Shaping a minibinder against the toxin HigB-2

The chemical problem on a surface like this one is water. Charged and polar side chains are already well solvated, so a binder has to replace each hydrogen bond it displaces while finding enough nonpolar surface to bury. The surface here belonged to toxin HigB-2 from Methanosarcinales, and the binder was a helical protein of 70 residues.

The target sequence: MVDVKFEAVPEFRKELKKLSKKYRSLNNDFENFQKVLTKTLPNHTSGTFEISGLGANVKTPIYKVKNFRSRDFRGKGCRSGFRIIYAHMQDSEKIIFIEIYHKSNKSNHVVETIKKYFEEI

The starting binder: DEMRARELIREVRELIKLVGPDYQVFFRGDLLNAEEAFNGGGRLSKKQLQEIIDDLLKIRKNTRLVYANQ

Predicted starting complex, target first:
Amino acid sequence: MVDVKFEAVPEFRKELKKLSKKYRSLNNDFENFQKVLTKTLPNHTSGTFEISGLGANVKTPIYKVKNFRSRDFRGKGCRSGFRIIYAHMQDSEKIIFIEIYHKSNKSNHVVETIKKYFEEI
Amino acid sequence: DEMRARELIREVRELIKLVGPDYQVFFRGDLLNAEEAFNGGGRLSKKQLQEIIDDLLKIRKNTRLVYANQ
């Protein structure tokens, strides 16, 4: 069993708190997602993709979760509409959550937030 | 390779029964998504079918990892 450390940037914590007021199961869904990752890393979950096009100075692998499970969307399978962005620090088995959003509020992630925390000059 | 996808779906479905309830909910959702792609209303290209098989193999691997580590 790999010991995985989970962290989150302030933007993620704010977005999660805001969304949790509207989507009551979201905190539990997120905790369950973390439990699964603890068991599967270094393998990522189905429907998780590495983000490309971040430039040569973003060296930490960044992933986007498109198939996020939500109890509030039980009849829709993996089509909850939530998107999660995280960095995977492979050497330390650390996951850093960067952004969470619902696709009804945004069409895509915000590259500037990723670069704020992971761009190396 | 439709037969391979059907065999993987059956195998993964049975494998999911062996993990704890929260993991079952998670992987049933993953399997449902793959099944919807496989059973979609039309002929699957070779590329589409291979993508579905690759997804099913990933679900199987992750379910096996959860089973082994629970």

Every structure and every effect on binding described here came from a predictive model, and none was measured. Each variant was built on the best design so far, the incumbent, and compared with it. At the outset, the model could not place the binder on the target with confidence.

Asp22→Gln, in the binder's second helix, was a predicted loss for binding. The mutation traded a short, negative side chain for a longer neutral amide. Neither design had a reliable pose, so no particular contact could be blamed, and the starting design stayed.

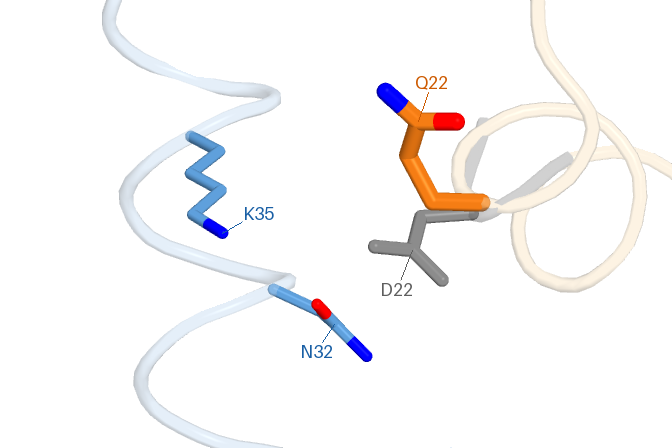
Asp22→Gln near target Asn32 and Lys35, with the old side chain in gray, the new one in orange and target residues in blue. In every panel, a dashed line is a polar contact in that particular model; the description keeps to bonds found in a majority of the models.

The variant Asp22→Tyr gave a predicted drop in affinity. An aromatic ring offered more surface to bury, but the placement remained uncertain. Both replacements had removed a carboxylate, which hinted that negative charge here suited this lysine-rich target.

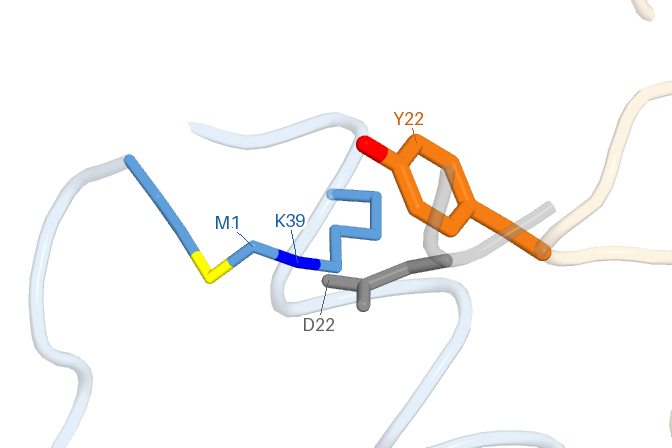
Asp22→Tyr with target Met1 and Lys39, the old binder laid onto the new pose.

Following Tyr23→Asp, the binder was expected to bind more weakly. This mutation, one residue along the second helix, replaced a broad ring with a small acid. There was no dependable pose to inspect, but extra negative charge apparently did not help everywhere.

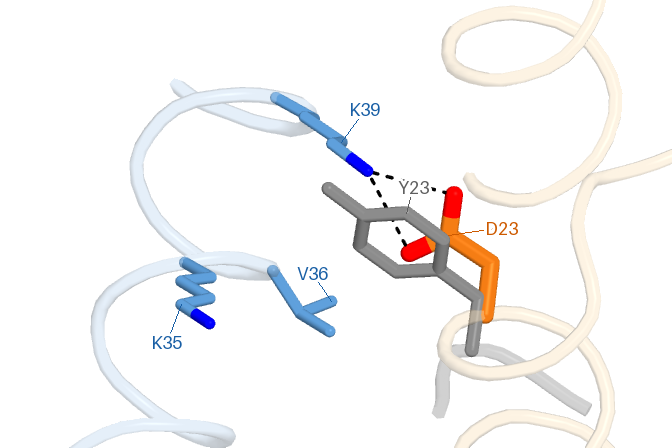
Tyr23→Asp beside target Lys35, Val36 and Lys39.

Phe26→Tyr/Gly29→Glu/Asn62→His made a worse binder in the model. The second helix acquired a hydroxyl and an acid, and the third an imidazole in place of an amide. With the complex still unresolved, the loss could not be assigned to any one of them.

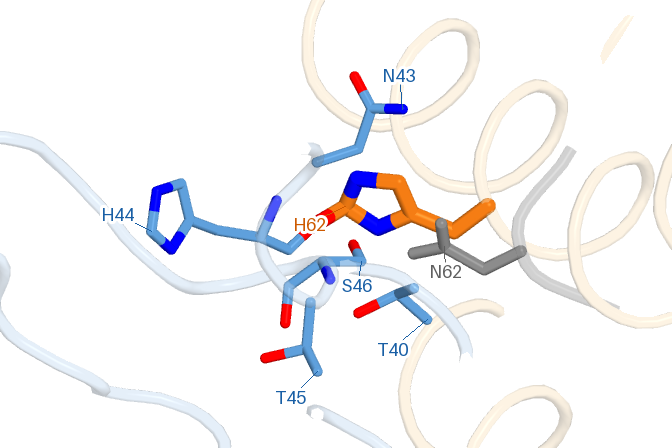
Asn62→His among target Thr40, Asn43, His44, Thr45 and Ser46.

The Val25→Ala/Asp55→Ser variant was predicted to be about as good a binder as the incumbent. It trimmed a nonpolar side chain on the second helix and removed a charge from the third. No convincing pose emerged, and it was not kept.

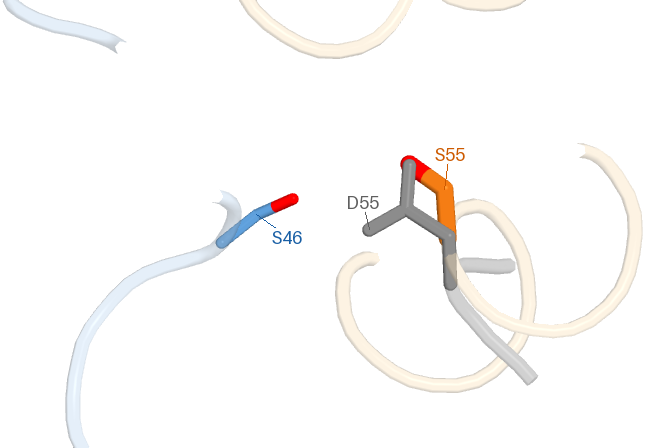
Asp55→Ser next to target Ser46.

Tyr23→Trp/Lys61→Gln/Leu65→Asn was roughly neutral for computed binding. It enlarged the ring at position 23 and put two amides on the third helix. Because the binder still had no settled position, the tie said little about what these sites tolerated, and the starting design remained.

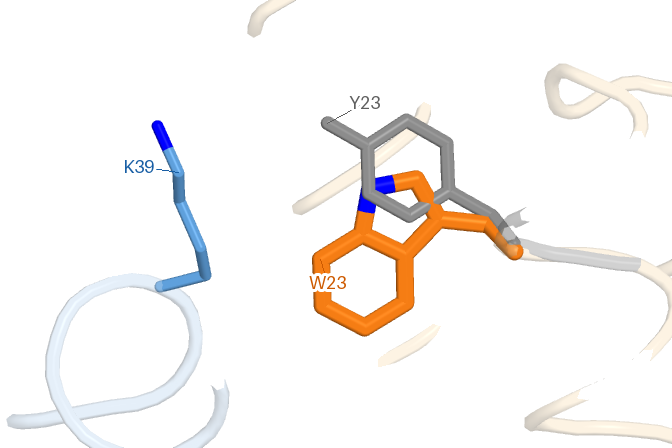
Tyr23→Trp with target Lys39, the old binder laid onto the new pose.

The variant Glu2→Lys/Asp55→Ser/Thr63→Ile brought a predicted gain in affinity and became the incumbent. The model now placed the binder confidently. Its Ser55, on the third helix, formed a hydrogen bond with Ser46 in a target loop, while Lys2 on the first helix and Ile63 on the third made no lasting contact with the target.

A small hydroxyl is a reasonable partner for another serine. However, the same mutation had brought no gain alongside Val25→Ala, and the other two could have acted through overall charge or helix stability. The credit therefore belonged to the set.

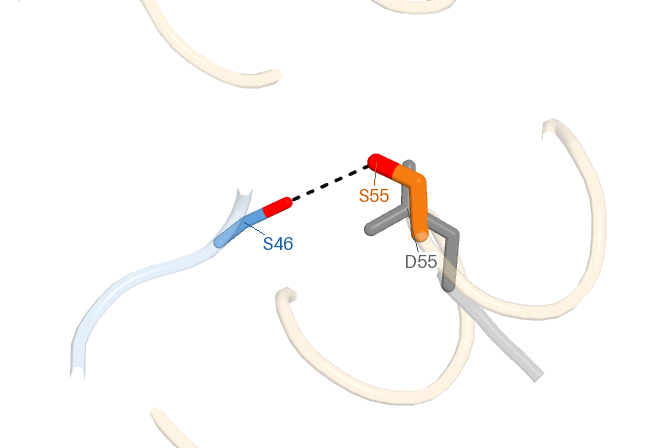
Asp55→Ser and target Ser46.

Following Asp30→Gly/Asn62→Ile, the binder was predicted to bind far more weakly, and its pose became unreliable. In the incumbent, Asp30 on the second helix had only grazed target Ser46, whereas Asn62 had rested against target Thr40 and hydrogen-bonded to the backbone of His44. Isoleucine cannot make that side-chain bond, and glycine tends to loosen a helix, so either could have done the damage.

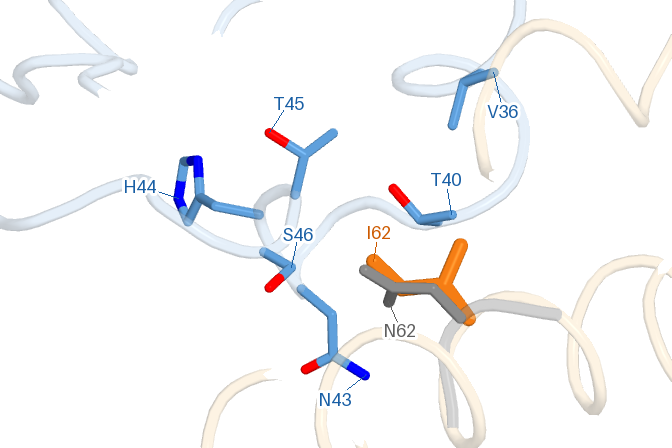
Asn62→Ile laid onto the earlier pose, with target Val36, Thr40 and Asn43 through Ser46.

Leu49→Ile/Arg64→Lys made a better binder in the model, and both mutations were carried forward. These were conservative exchanges on the third helix, and neither position touched the target consistently before or after. The contacts did not explain the gain.

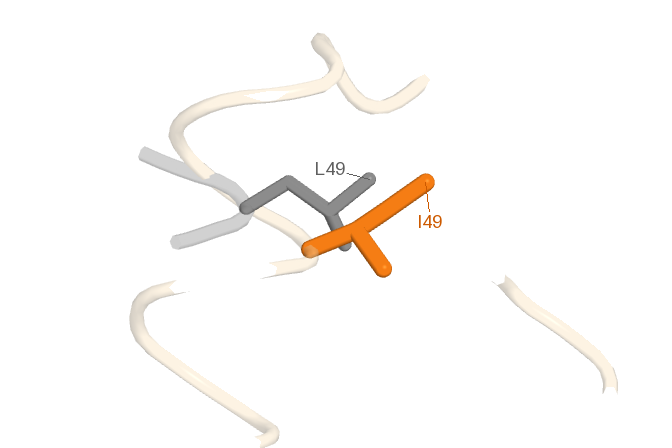
Leu49→Ile, with no target residue close enough to be drawn.

The Val25→Lys/Glu36→Ser/Val66→Asn variant was predicted to be a far worse binder than the incumbent, and could no longer be placed with confidence. The binder's Val25 had brushed target Asn32 and Arg71, its Glu36 had bonded to the backbone of target Gly77, and its Val66 had leaned on target Lys39. Plausibly, the new lysine was repelled by the arginine, the serine fell short of the backbone, or the asparagine made a poor neighbor for the hydrocarbon stem of Lys39.

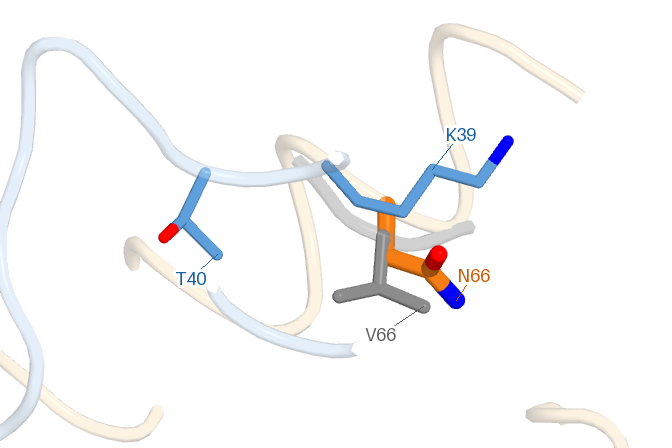
Val66→Asn laid onto the earlier pose, with target Lys39 and Thr40.

Glu36→Gln on its own was a predicted loss for binding. The side chain's hydrogen bond moved from the backbone of target Gly77 to that of Gly75, and other contacts along the second helix shifted. The binder's Asp22 gained a backbone hydrogen bond to target Asn32, while its Phe26 and Asp30 met target Arg69, the latter in a salt bridge. Meanwhile, binder Phe27 left target Val36, binder Leu32 left Arg69, and binder Asn33 lost its bond to the backbone of target Asn67.

Glutamine has nearly the shape of glutamate, so the result suggested that the charge mattered beside this basic stretch of the target. Glu36 stayed.

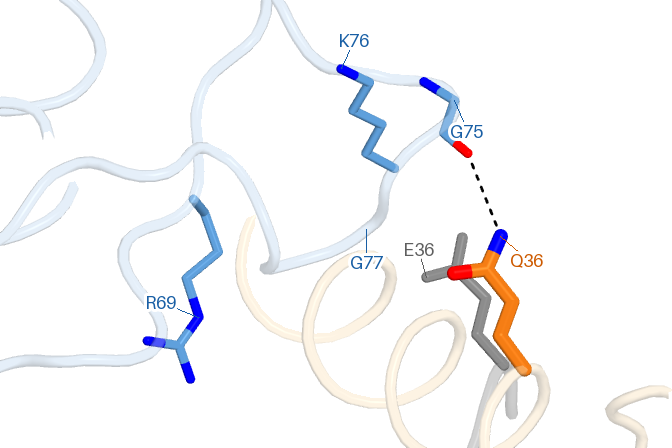
Glu36→Gln with target Arg69, Gly75, Lys76 and Gly77.

The variant Asp22→Gly/Leu32→Val gave a large predicted drop in affinity and no trustworthy pose. The binder's Asp22 had formed a salt bridge with target Lys35, and its Leu32 had lain against target Arg69. Glycine removed the acid and valine shortened the nonpolar reach. Their effects could not be separated, although the salt bridge offered a possible reason for the earlier losses at position 22.

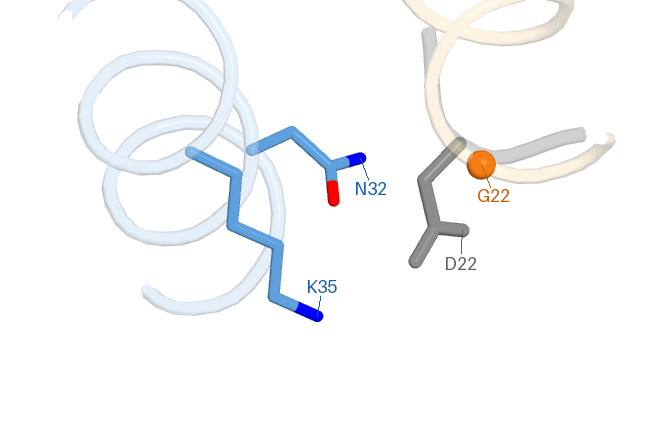
Asp22→Gly beside target Asn32 and Lys35.

Following Glu36→Leu/Val66→Ile, the binder was expected to bind much more weakly, and its placement dissolved into uncertainty. Leucine had no polar group for the backbone of target Gly77, and isoleucine added bulk where valine had met target Lys39. The loss of the acid was the likelier cause, given the glutamine result, but crowding at position 66 could not be excluded.

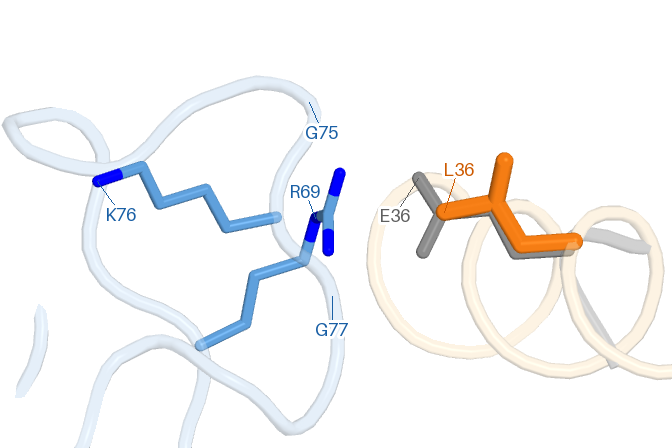
Glu36→Leu laid onto the earlier pose, with target Arg69 and Gly75 through Gly77.

Leu32→Ile/Glu36→Gln made a worse binder in the model. Ile32 sat against target Gly77 instead of Arg69, and Gln36 bonded to the Gly75 backbone and to Arg79. The binder's Asp22 gained a backbone bond to target Asn32, and its Asn69 reached target Met1. However, binder Phe27 again left target Val36, and binder Asn33 lost its bonds to target Asn67 and Arg69. Isoleucine did not rescue the glutamine, and the new contacts seemingly did not repay the old ones.

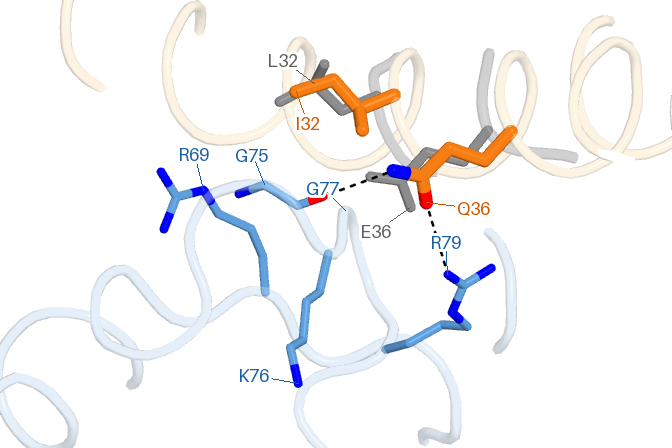
Leu32→Ile/Glu36→Gln with target Arg69, Gly75, Lys76, Gly77 and Arg79.

The Leu32→Trp/Val66→Trp variant was predicted to be a far worse binder than the incumbent, with no credible pose. Two modest aliphatic side chains, which had rested against target Arg69 and Lys39 respectively, became large indoles. Tryptophan often stacks well against such cationic residues, but here one or both sites may have lacked the room.

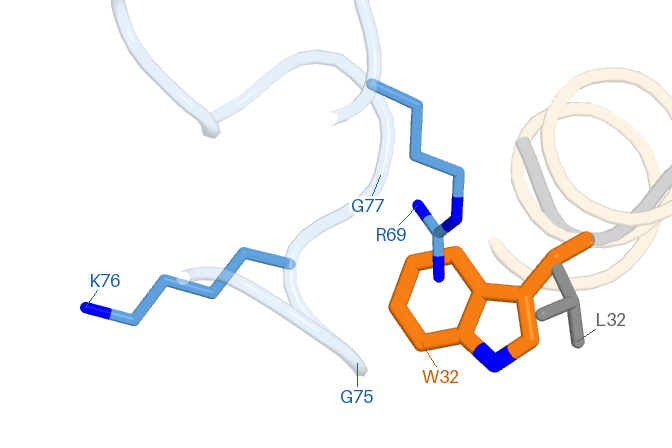
Leu32→Trp laid onto the earlier pose, with target Arg69 and Gly75 through Gly77.

Asp30→Gln was a large predicted gain for binding, and it became the incumbent. Where aspartate had hardly reached target Ser46, glutamine formed a hydrogen bond with its backbone. Glutamine is one methylene longer, can donate as well as accept hydrogen bonds, and costs less to remove from water, any of which could have suited this loop.

The surrounding contacts adjusted too. The binder's Asp22 settled against target Asn32 and its Val25 against Arg71, while its Ser55 now bonded to Ser46 through the binder backbone. Binder Lys61 drew back from target Asn43. Since this mutation came alone, the gain could be credited to it.

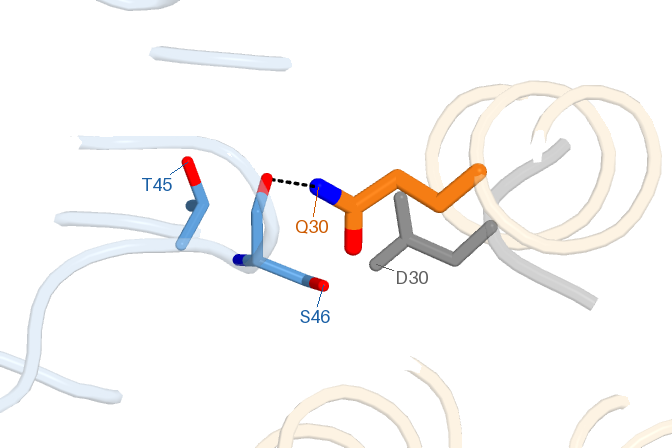
Asp30→Gln beside target Thr45 and Ser46.

The variant Lys58→Glu/Lys61→Ile gave a large predicted drop in affinity. On the third helix, Glu58 kept the lysine's contact with target Ser46 and added a hydrogen bond, binder Ser55 regained its earlier bond to that serine, and Ile61 skimmed target Asn43 just as lysine had. These contacts did not account for the loss, and both lysines stayed.

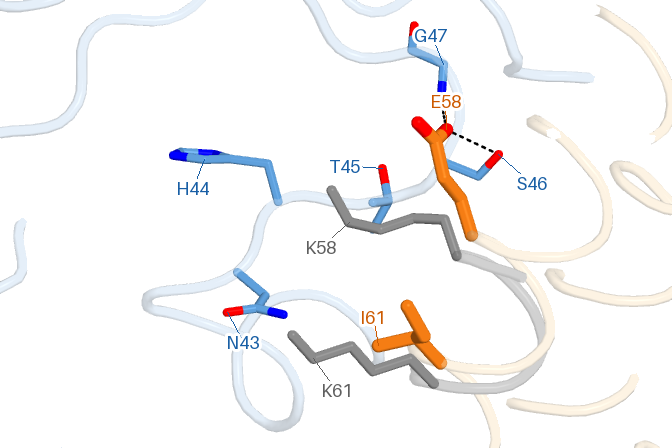
Lys58→Glu/Lys61→Ile along target Asn43, His44, Thr45, Ser46 and Gly47.

Following Tyr23→Arg/Asn33→Tyr/Lys61→Glu, the binder was predicted to bind far more weakly, and the model lost confidence in the complex. The binder's Tyr23 had covered target Lys35, Val36 and Lys39, so arginine would have put a positive charge between two lysines. Its Asn33 had nestled against target Asn67, bonding to that backbone and to Arg69, an arrangement tyrosine was unlikely to reproduce. Lys61 had been at the margin, near target Asn43, but none of the three was isolated.

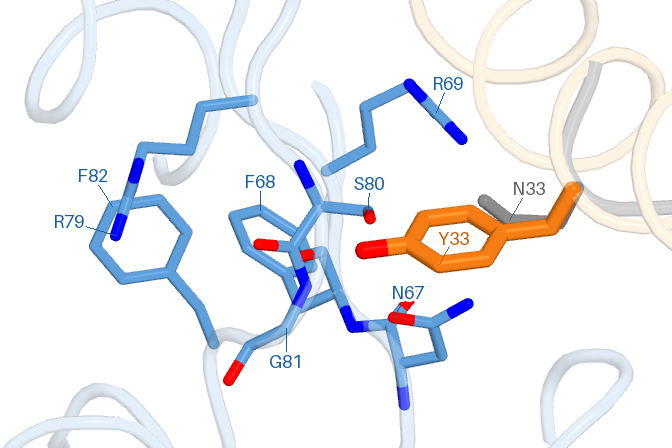
Asn33→Tyr laid onto the earlier pose, with target Asn67 through Arg69 and Arg79 through Phe82.

Tyr23→Phe/Asn69→Gln made essentially no change in computed binding, and the incumbent stayed. Phenylalanine covered the same target Lys35, Val36 and Lys39, suggesting that the ring mattered more than the hydroxyl. Near the end of the third helix, Gln69 still touched target Lys39 and bonded to its backbone, although a bond from the binder's own backbone was lost.

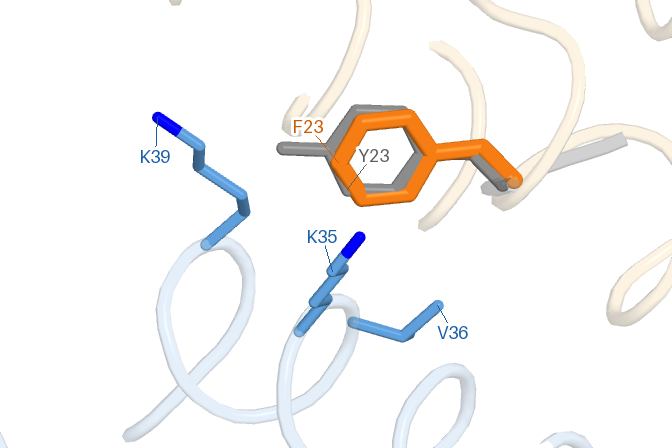
Tyr23→Phe against target Lys35, Val36 and Lys39.

The best design overall carried Glu2→Lys/Asp30→Gln/Leu49→Ile/Asp55→Ser/Thr63→Ile/Arg64→Lys. It had a confident interface and was predicted to bind far better than the start.

Its sequence: DKMRARELIREVRELIKLVGPDYQVFFRGQLLNAEEAFNGGGRLSKKQIQEIIDSLLKIRKNIKLVYANQ

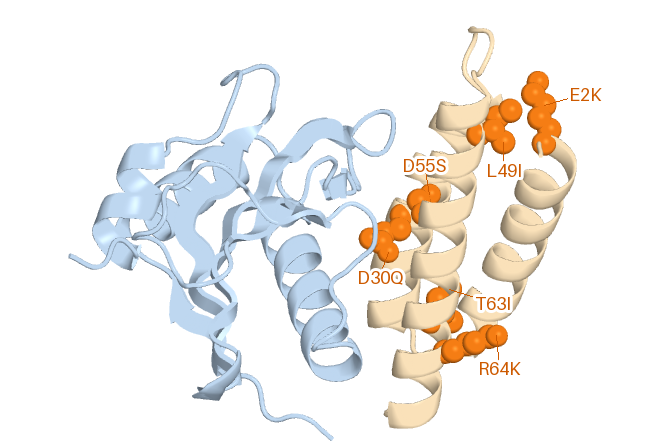
The final complex, with the target in pale blue, the binder in pale orange and side chains that differ from the start as orange spheres.

Taken together, the predictions favored a binder that engaged this target through its second and third helices. Against the target's helix, they favored an acid at binder position 22 for Lys35 and a tyrosine or phenylalanine at 23. Binder Phe26 and Phe27 extended that nonpolar patch over target Val36, with Phe26 also reaching Phe33 and Thr45, although neither was varied alone.

At the target's Ser46 loop, the clearest preference was glutamine at binder position 30, accompanied by Ser55, Lys58 and Ile59, with Asn62 bonding to the target's His44 backbone. Around target Arg69, the favored binder residues were a leucine at 32, which also touched target Cys78, a small amide at 33, and a glutamate at 36, which formed a salt bridge with that arginine in the final model. Binder Val25, Leu65, Val66 and an amide at 69 completed the interface against target Arg71, Thr40 and Lys39.

The predictions argued most directly against removing the acids at binder positions 22 and 36 or replacing the ring at 23 with a charge. On evidence from combined mutations only, they also disfavored glycine at 22 or 30, bulky residues at 32, 33 or 66, and replacing Asn62 or the pair of lysines at 58 and 61. Added hydrogen bonds did not reliably improve predicted binding, and the models favored keeping these existing contacts while lengthening a side chain that had fallen just short.